User: The site on methylmalonyl-CoA epimerase mixes hydrophobic patches with acidic loops and basic side chains. A binder has to cover the greasy parts while compensating polar groups for the water they lose. How does this 64-residue minibinder respond to substitutions?

Target: MVPKHLLIAIDHVGIAVPDLDDALEFYADTFGLHSIHEEVNEEQGVREAMLAVGDSGQCIQLLAPLNADSTIAKFLVRNGQGIQQLAYRVTDIDAVSATLRERGVRLLYDAAKRGTSDSRVNFVHPKDAGGVLVELVEPAAAQ

Starting binder: GLDLDDFEVVPFLDTNNEWVLIELEDKDGNVVDELLPEEIEEYGPFTFKDYDKVKKILVEKLEQ

Here is the predicted structure of the unmutated complex.
Amino acid sequence: MVPKHLLIAIDHVGIAVPDLDDALEFYADTFGLHSIHEEVNEEQGVREAMLAVGDSGQCIQLLAPLNADSTIAKFLVRNGQGIQQLAYRVTDIDAVSATLRERGVRLLYDAAKRGTSDSRVNFVHPKDAGGVLVELVEPAAAQ
Amino acid sequence: GLDLDDFEVVPFLDTNNEWVLIELEDKDGNVVDELLPEEIEEYGPFTFKDYDKVKKILVEKLEQ
Repeated sequence: MVPKHLLIAIDHVGIAVPDLDDALEFYADTFGLHSIHEEVNEEQGVREAMLAVGDSGQCIQLLAPLNADSTIAKFLVRNGQGIQQLAYRVTDIDAVSATLRERGVRLLYDAAKRGTSDSRVNFVHPKDAGGVLVELVEPAAAQ
Repeated sequence: GLDLDDFEVVPFLDTNNEWVLIELEDKDGNVVDELLPEEIEEYGPFTFKDYDKVKKILVEKLEQ
């Protein structure tokens, strides 16, 4: 079992939606959740927005396709709207990774990779996480 | 050989919307092969325009 003190929060949930503007209006009108960051990734054909949930840095990541060929568009055709990714915030990604490997859980990288804002990340193979891509995020220590 | 139309490429995106895992599914939805991040780095980089290219790579891998 991963020690309870190492798995400290949901960092974010990635949700695929067909239209970002419609989703932004829905989350604002229904839940009072507002965008704190928006980005267009033309190389991958994705628009995204991060919605802050509370004051603890946890976010909803909304993902919308720029066109019918994008990966998110194909996800929507295959699965419908829904959770594309779940990220857990951890205090010691090396210890969490070692515990998971000991239990036979597959990680996608042999060693944690550098993520955004100087974080360290790894991923649980979706077949070992109920079909969901699960990210492990260790925030930078200066946070 | 195997018919490419019998398979579907299913990528998974990391938080930066890069392909971090790619699975090949057969017509019944079974995962029959995959590319892990090290292999993706070797063959890539990939974008959403590379589905056909990646399908060929995975079907060829499966055929050996």

Model: The structures and effects on binding that follow are computed, so treat them as plausible estimates rather than measurements. Each variant is made from the working design, the best so far, and compared with it.

User: Binder E34 rests against target H125 and hydrogen-bonds to it. What does E34->Q do?

Model: Binding is expected to stay about the same, so E34 remains. Glutamine keeps the hydrogen bond, which suggests that this contact does not need a negative charge.

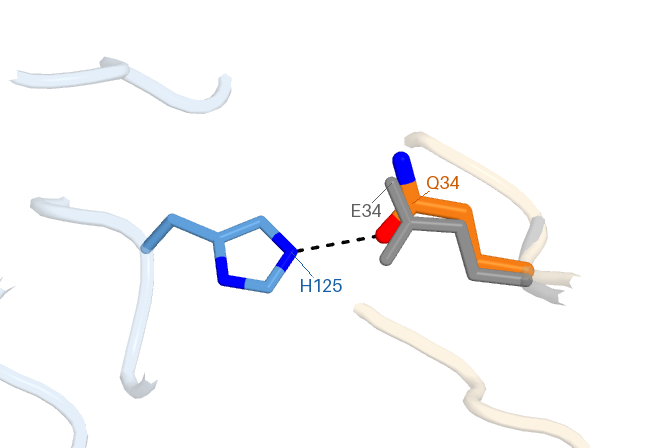
E34->Q beside target H125, with the old side chain gray, the new one orange and target residues blue. Throughout, dashed lines are the polar contacts of just the one model drawn; the text goes by what most predictions agree on, which may be fewer bonds.

User: Binder F12 lies against target P126 and L133. What about F12->W?

Model: No real change in binding is predicted, and F12 stays. Tryptophan meets the same residues, so this hydrophobic patch seems to accept a larger ring without rewarding it.

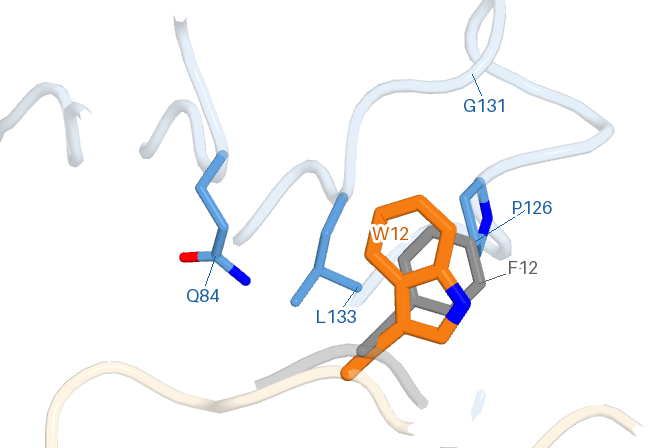
F12->W with target Q84, P126, G131 and L133.

User: P37, in the binder's first helix, touches target L108 and Y109. How does P37->I fare?

Model: This variant is expected to be a weaker binder and is set aside. Isoleucine finds no lasting contact. Binder L36 and E38 reach that patch instead, but farther away binder E8 loses its salt bridge and L13 loses part of its hold. The compact proline ring may help seat the whole binder.

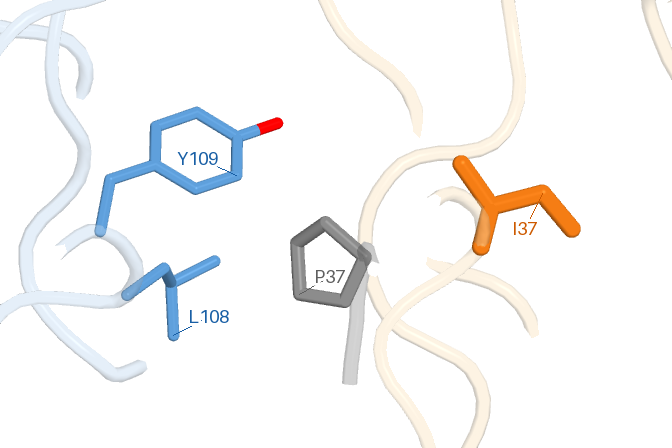
P37->I near target L108 and Y109.

User: E18, on the binder's second strand, hydrogen-bonds to target Q44 and sits near the like charge of target E43. What follows from E18->H?

Model: It is expected to bind about equally well and is not kept. Histidine leans on target Q44 without the hydrogen bond. Relief from repulsion may offset the lost bond, or neither may matter much.

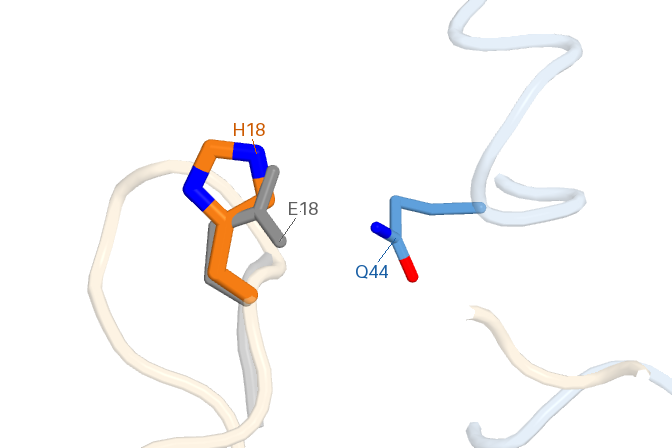
E18->H beside target Q44.

User: Binder loop residue F48 contacts target E43, Q44, G45, N67, D69 and S70. What happens with F48->Y?

Model: The variant is expected to be a stronger binder and becomes the working design. Tyrosine preserves those contacts and adds a hydrogen bond to target N67. Its hydroxyl probably suits these polar loops better than a bare ring edge does.

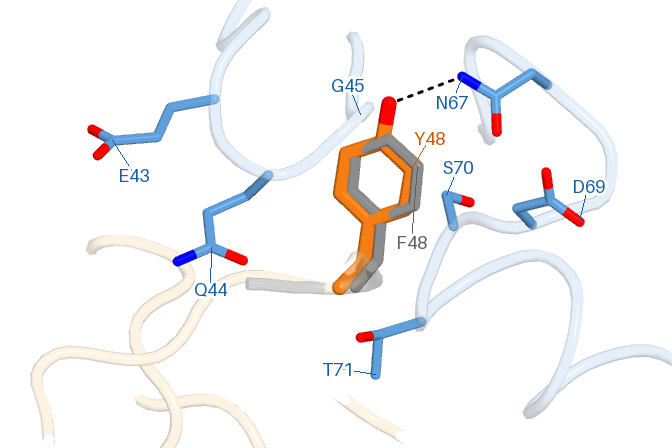
F48->Y among target E43, Q44, G45, N67, D69 and S70.

User: Back at binder F12, against target P126 and L133, what does F12->L do?

Model: A weaker binder is expected, so phenylalanine stays. Leucine still reaches both residues, and the contacts alone do not explain the drop. Since tryptophan is tolerated, a broad aromatic surface may be what counts.

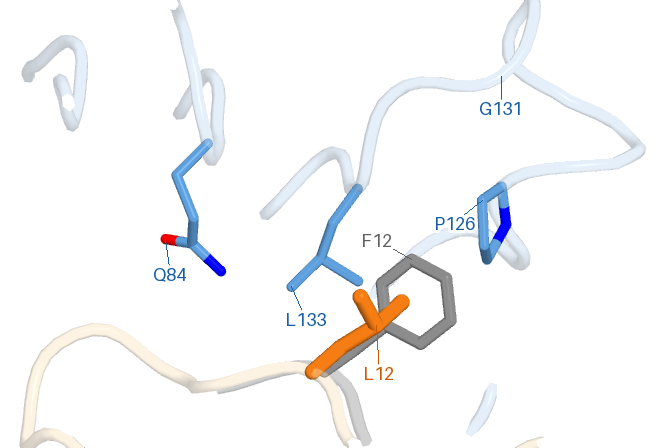
F12->L with target Q84, P126, G131 and L133.

User: Binder loop residue T15 hydrogen-bonds to target H12, Q85 and E135, with a backbone bond to target Q61. And T15->P?

Model: Predicted binding is essentially unchanged, and T15 remains. Proline keeps the backbone bond and nestles against target H12, Q85, F123 and E135. Close packing may make up for the threonine's hydrogen bonds.

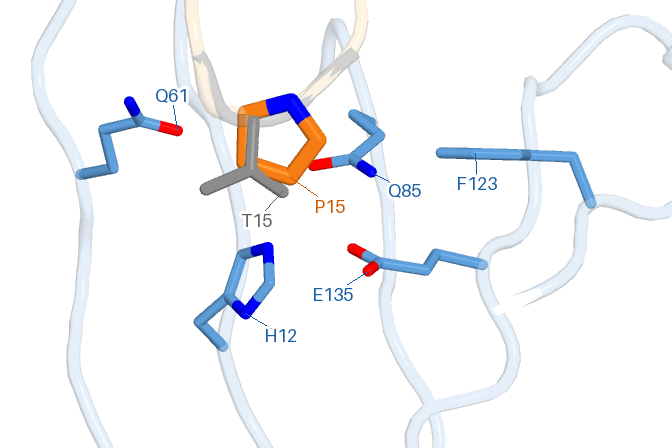
T15->P among target H12, Q61, Q85, F123 and E135.

User: Binder D6 is in a loop with no persistent target contact. What about D6->N?

Model: The variant is expected to be neither stronger nor weaker, so D6 stays. Asparagine also makes no lasting contact, which likely explains the indifference.

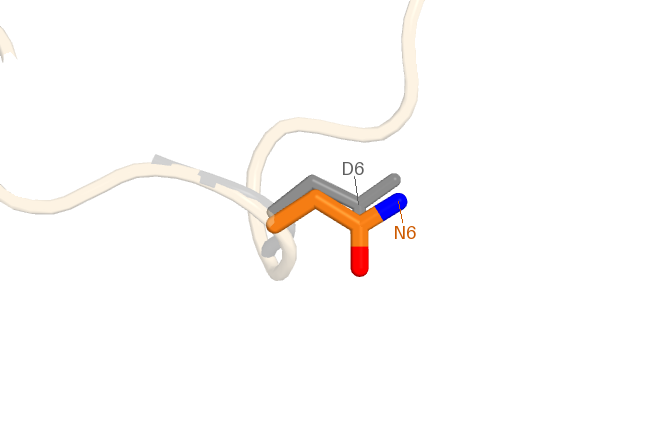
D6->N, with no target residue close enough to draw.

User: P11, on the binder's first strand, touches target T71. How does P11->M do?

Model: It is expected to be a weaker binder and is dropped. Methionine reaches target K74 as well as T71, but binder Y51 loses its hydrogen bond to T71. A flexible chain may give up shape that proline holds in place.

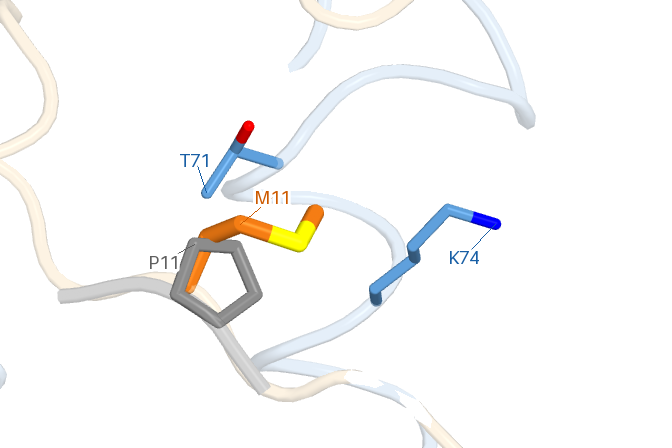
P11->M beside target T71 and K74.

User: Binder E18 still hydrogen-bonds to target Q44. What comes of E18->G?

Model: A stronger binder is expected, and G18 joins Y48 in the working design. Glycine only grazes target Q44, but its neighbors rearrange. Binder L13 now touches that glutamine, and binder D14 hydrogen-bonds to target Q85 in place of L13, though it nears the like charge of target E135. Binder T15 leaves target H12. Glycine's small size and backbone freedom may let this segment settle better overall.

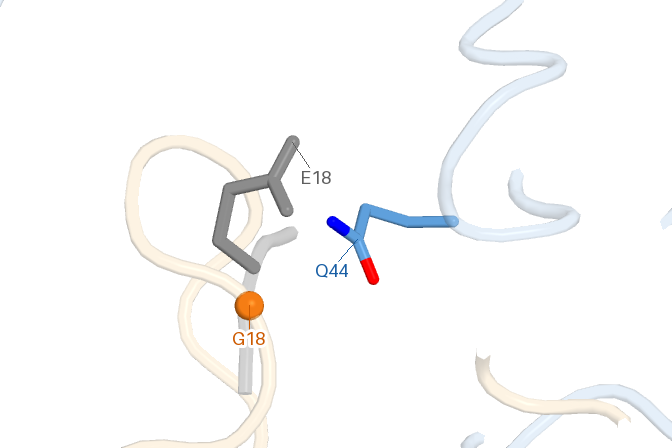
E18->G beside target Q44.

User: Binder D14 also touches target F123, while binder N17 just brushes target Y109, K113, V121 and F123. What about D14->W with N17->F?

Model: Together they are expected to make a weaker binder, and neither is kept. Tryptophan covers target K113, G115, V121 and F123 but gives up the bond to Q85, and phenylalanine hardly reaches the target. The lost bond or the added bulk could be responsible; the pair does not separate them.

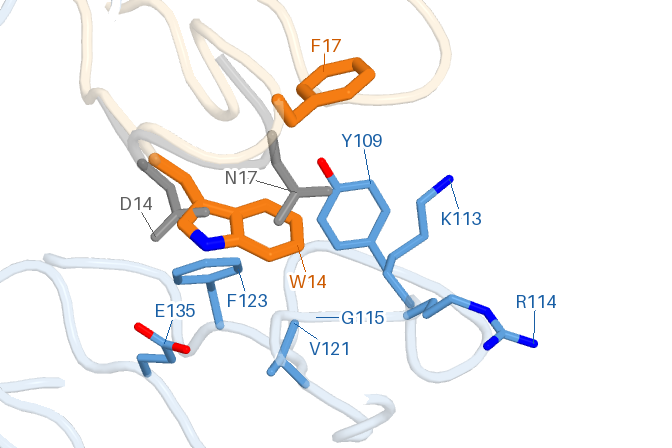
D14->W and N17->F near target Y109, K113, G115, V121 and F123.

User: Binder T15 now touches target E48 and has a backbone bond to target N41, while binder L36 skims target L108 and H125. How do T15->M and L36->Y fare?

Model: Binding is expected to hold level, so the working design stands. Methionine lies against target N41, V46, E48 and L63, and tyrosine against target L108 and H125. The added packing may only balance the lost backbone bond, or the substitutions may offset each other.

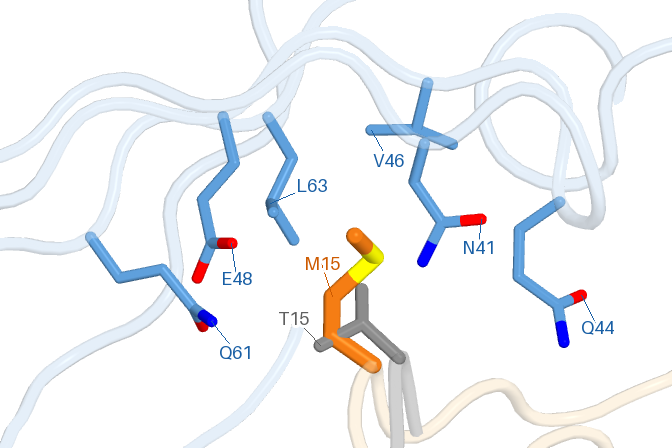
T15->M among target N41, V46, E48 and L63.

User: Binder L13 contacts target Q44, T71 and I72, and binder Y48 spans the target loops around Q44 and N67. What do L13->S and Y48->N do?

Model: This variant is expected to be a weaker binder and is discarded. Serine hydrogen-bonds to target T71 but leaves Q44 and I72. Asparagine touches target Q44 and D69 and has a backbone bond to E43, but none to N67. The smaller side chains probably bury too little surface, though neither can be blamed alone.

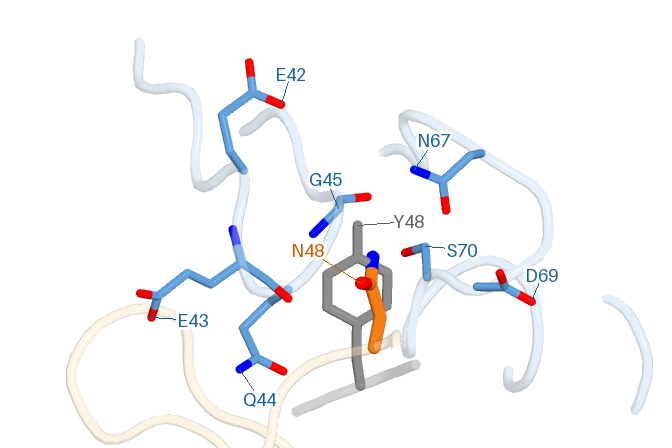
Y48->N among target E43, Q44, N67 and D69.

User: E8, on the binder's first strand, forms a salt bridge with target R78. What about E8->V?

Model: Much the same binding is predicted, and E8 stays. Valine scarcely reaches the arginine. The bridge may be worth little, as is common when water competes for both charges.

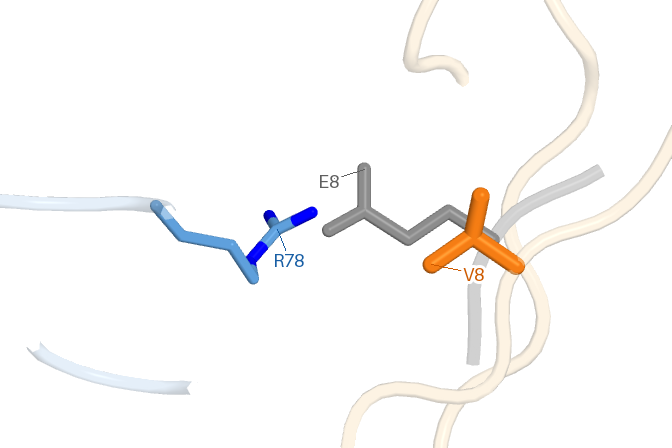
E8->V beside target R78.

User: Binder N17 only brushes the target patch around F123, and Y51, in the binder's second helix, rests on target K74. What happens with N17->I and Y51->E?

Model: The pair is expected to give a stronger binder, and both enter the working design. Isoleucine settles against target K113 and F123, while glutamate keeps contact with target K74 and adds a salt bridge. That lysine also gains a salt bridge with binder E8 and a backbone hydrogen bond with binder V9. Nonpolar packing and charge pairing are both plausible causes, and their shares are unknown.

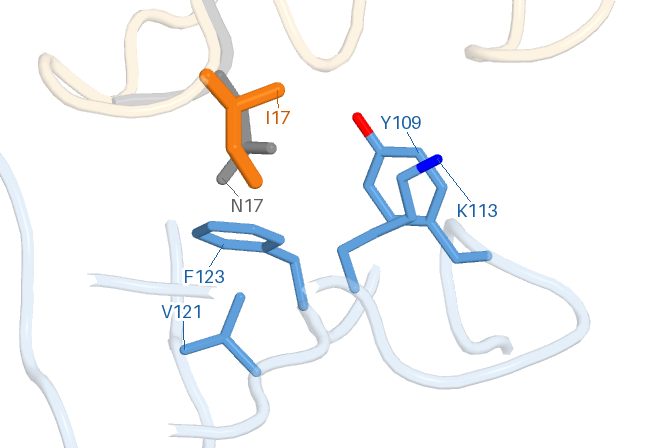
N17->I near target Y109, K113, V121 and F123.

User: Binder Y48 lies across the polar target loops and hydrogen-bonds to target N67. What does Y48->T do?

Model: Expect a weaker binder, so Y48 stays. Threonine retains target Q44, D69 and S70 but loses E43, G45 and N67. This lone substitution supports the idea that a hydroxyl needs the ring's reach and surface to be useful here.

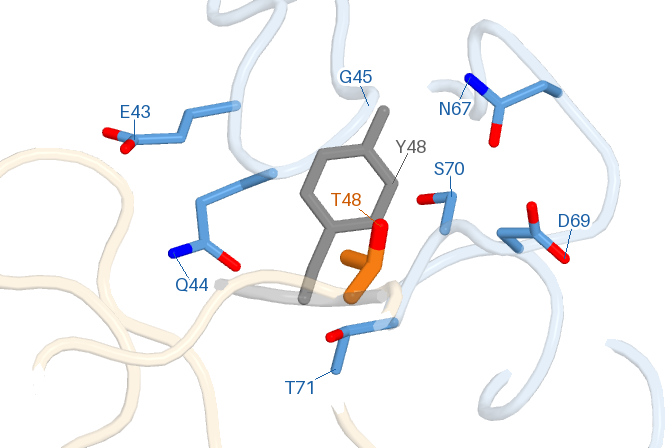
Y48->T among target E43, Q44, G45, N67, D69 and S70.

User: Binder L13 touches target Q44, T71 and I72, with a backbone bond to target Q84. And L13->P?

Model: It is expected to be a weaker binder, and leucine is retained. Proline keeps target T71 and the backbone bond but loses Q44 and I72, while binder T15 and I17 shed some contacts. It probably reaches less far and also distorts the strand.

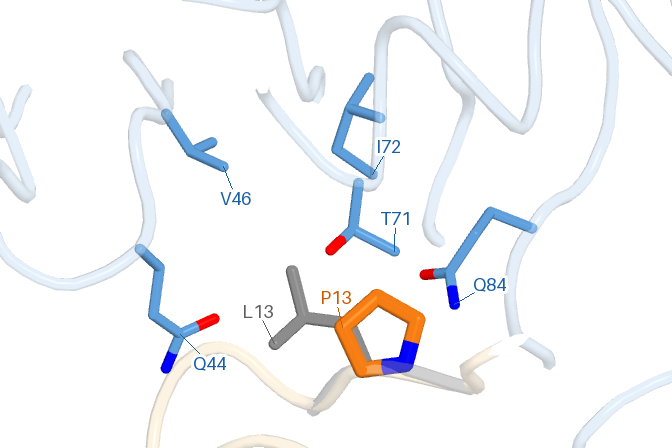
L13->P with target Q44, T71, I72 and Q84.

User: Binder G18 makes only glancing contact with target Q44. What about G18->Q?

Model: The result is expected to be a weaker binder, so glycine stays. Glutamine hydrogen-bonds to target Q44, but binder L13 loses that residue and binder T15 returns to target H12, much as with E18. With glutamate, histidine and glutamine all behind glycine, room or flexibility seems to matter more than charge.

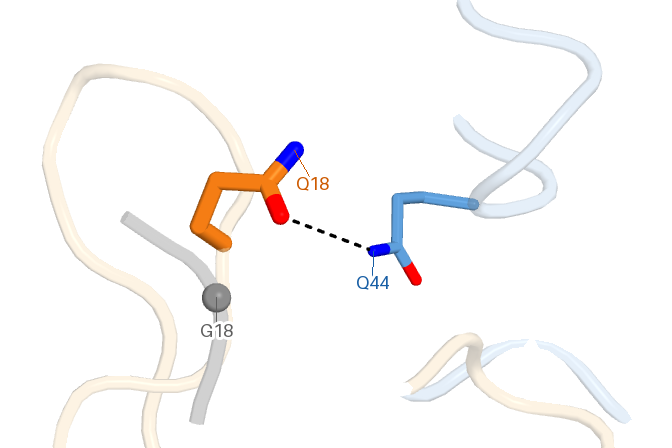
G18->Q beside target Q44.

User: Which design comes out best overall?

Model: The one carrying N17->I, E18->G, F48->Y and Y51->E. It is expected to be a far stronger binder than the start, and its interface is modelled with confidence.

Final binder: GLDLDDFEVVPFLDTNIGWVLIELEDKDGNVVDELLPEEIEEYGPFTYKDEDKVKKILVEKLEQ

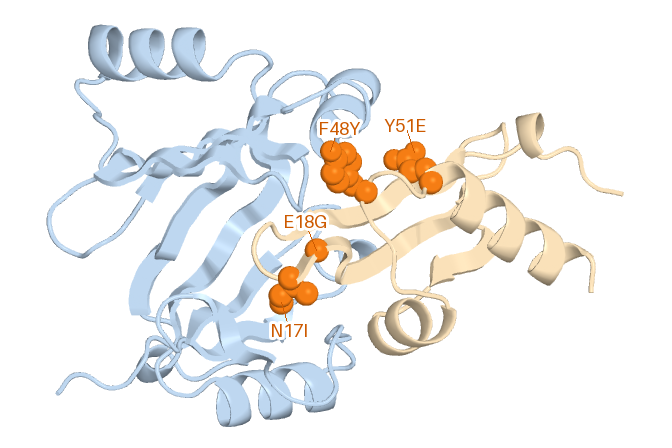
The final complex, with the target pale blue, the binder pale orange and side chains that differ from the start as orange spheres.

User: What does this target want from a binder?

Model: The predictions favor a first strand with proline at 11, an aromatic ring at 12 against target P126 and L133, and leucine at 13 reaching target T71 and I72. They also favor binder P37 against target L108 and Y109. Binder V20 and L21 cover the same hydrophobic region, though no variant tests them.

At the target's polar loops, they favor tyrosine at binder position 48, bonded to target N67, and glycine at binder position 18. Binder I17 near target F123 and binder E51 near target K74 are favored as a pair. Binder positions 6, 8, 15 and 34 appear tolerant of the substitutions tried.

The predictions argue against shrinking binder residues 12, 13 or 48, replacing the prolines at 11 and 37 with larger aliphatic chains, restoring a long polar side chain at 18, or placing large rings at both 14 and 17. An added contact is best judged by what it does to the rest of the modelled interface.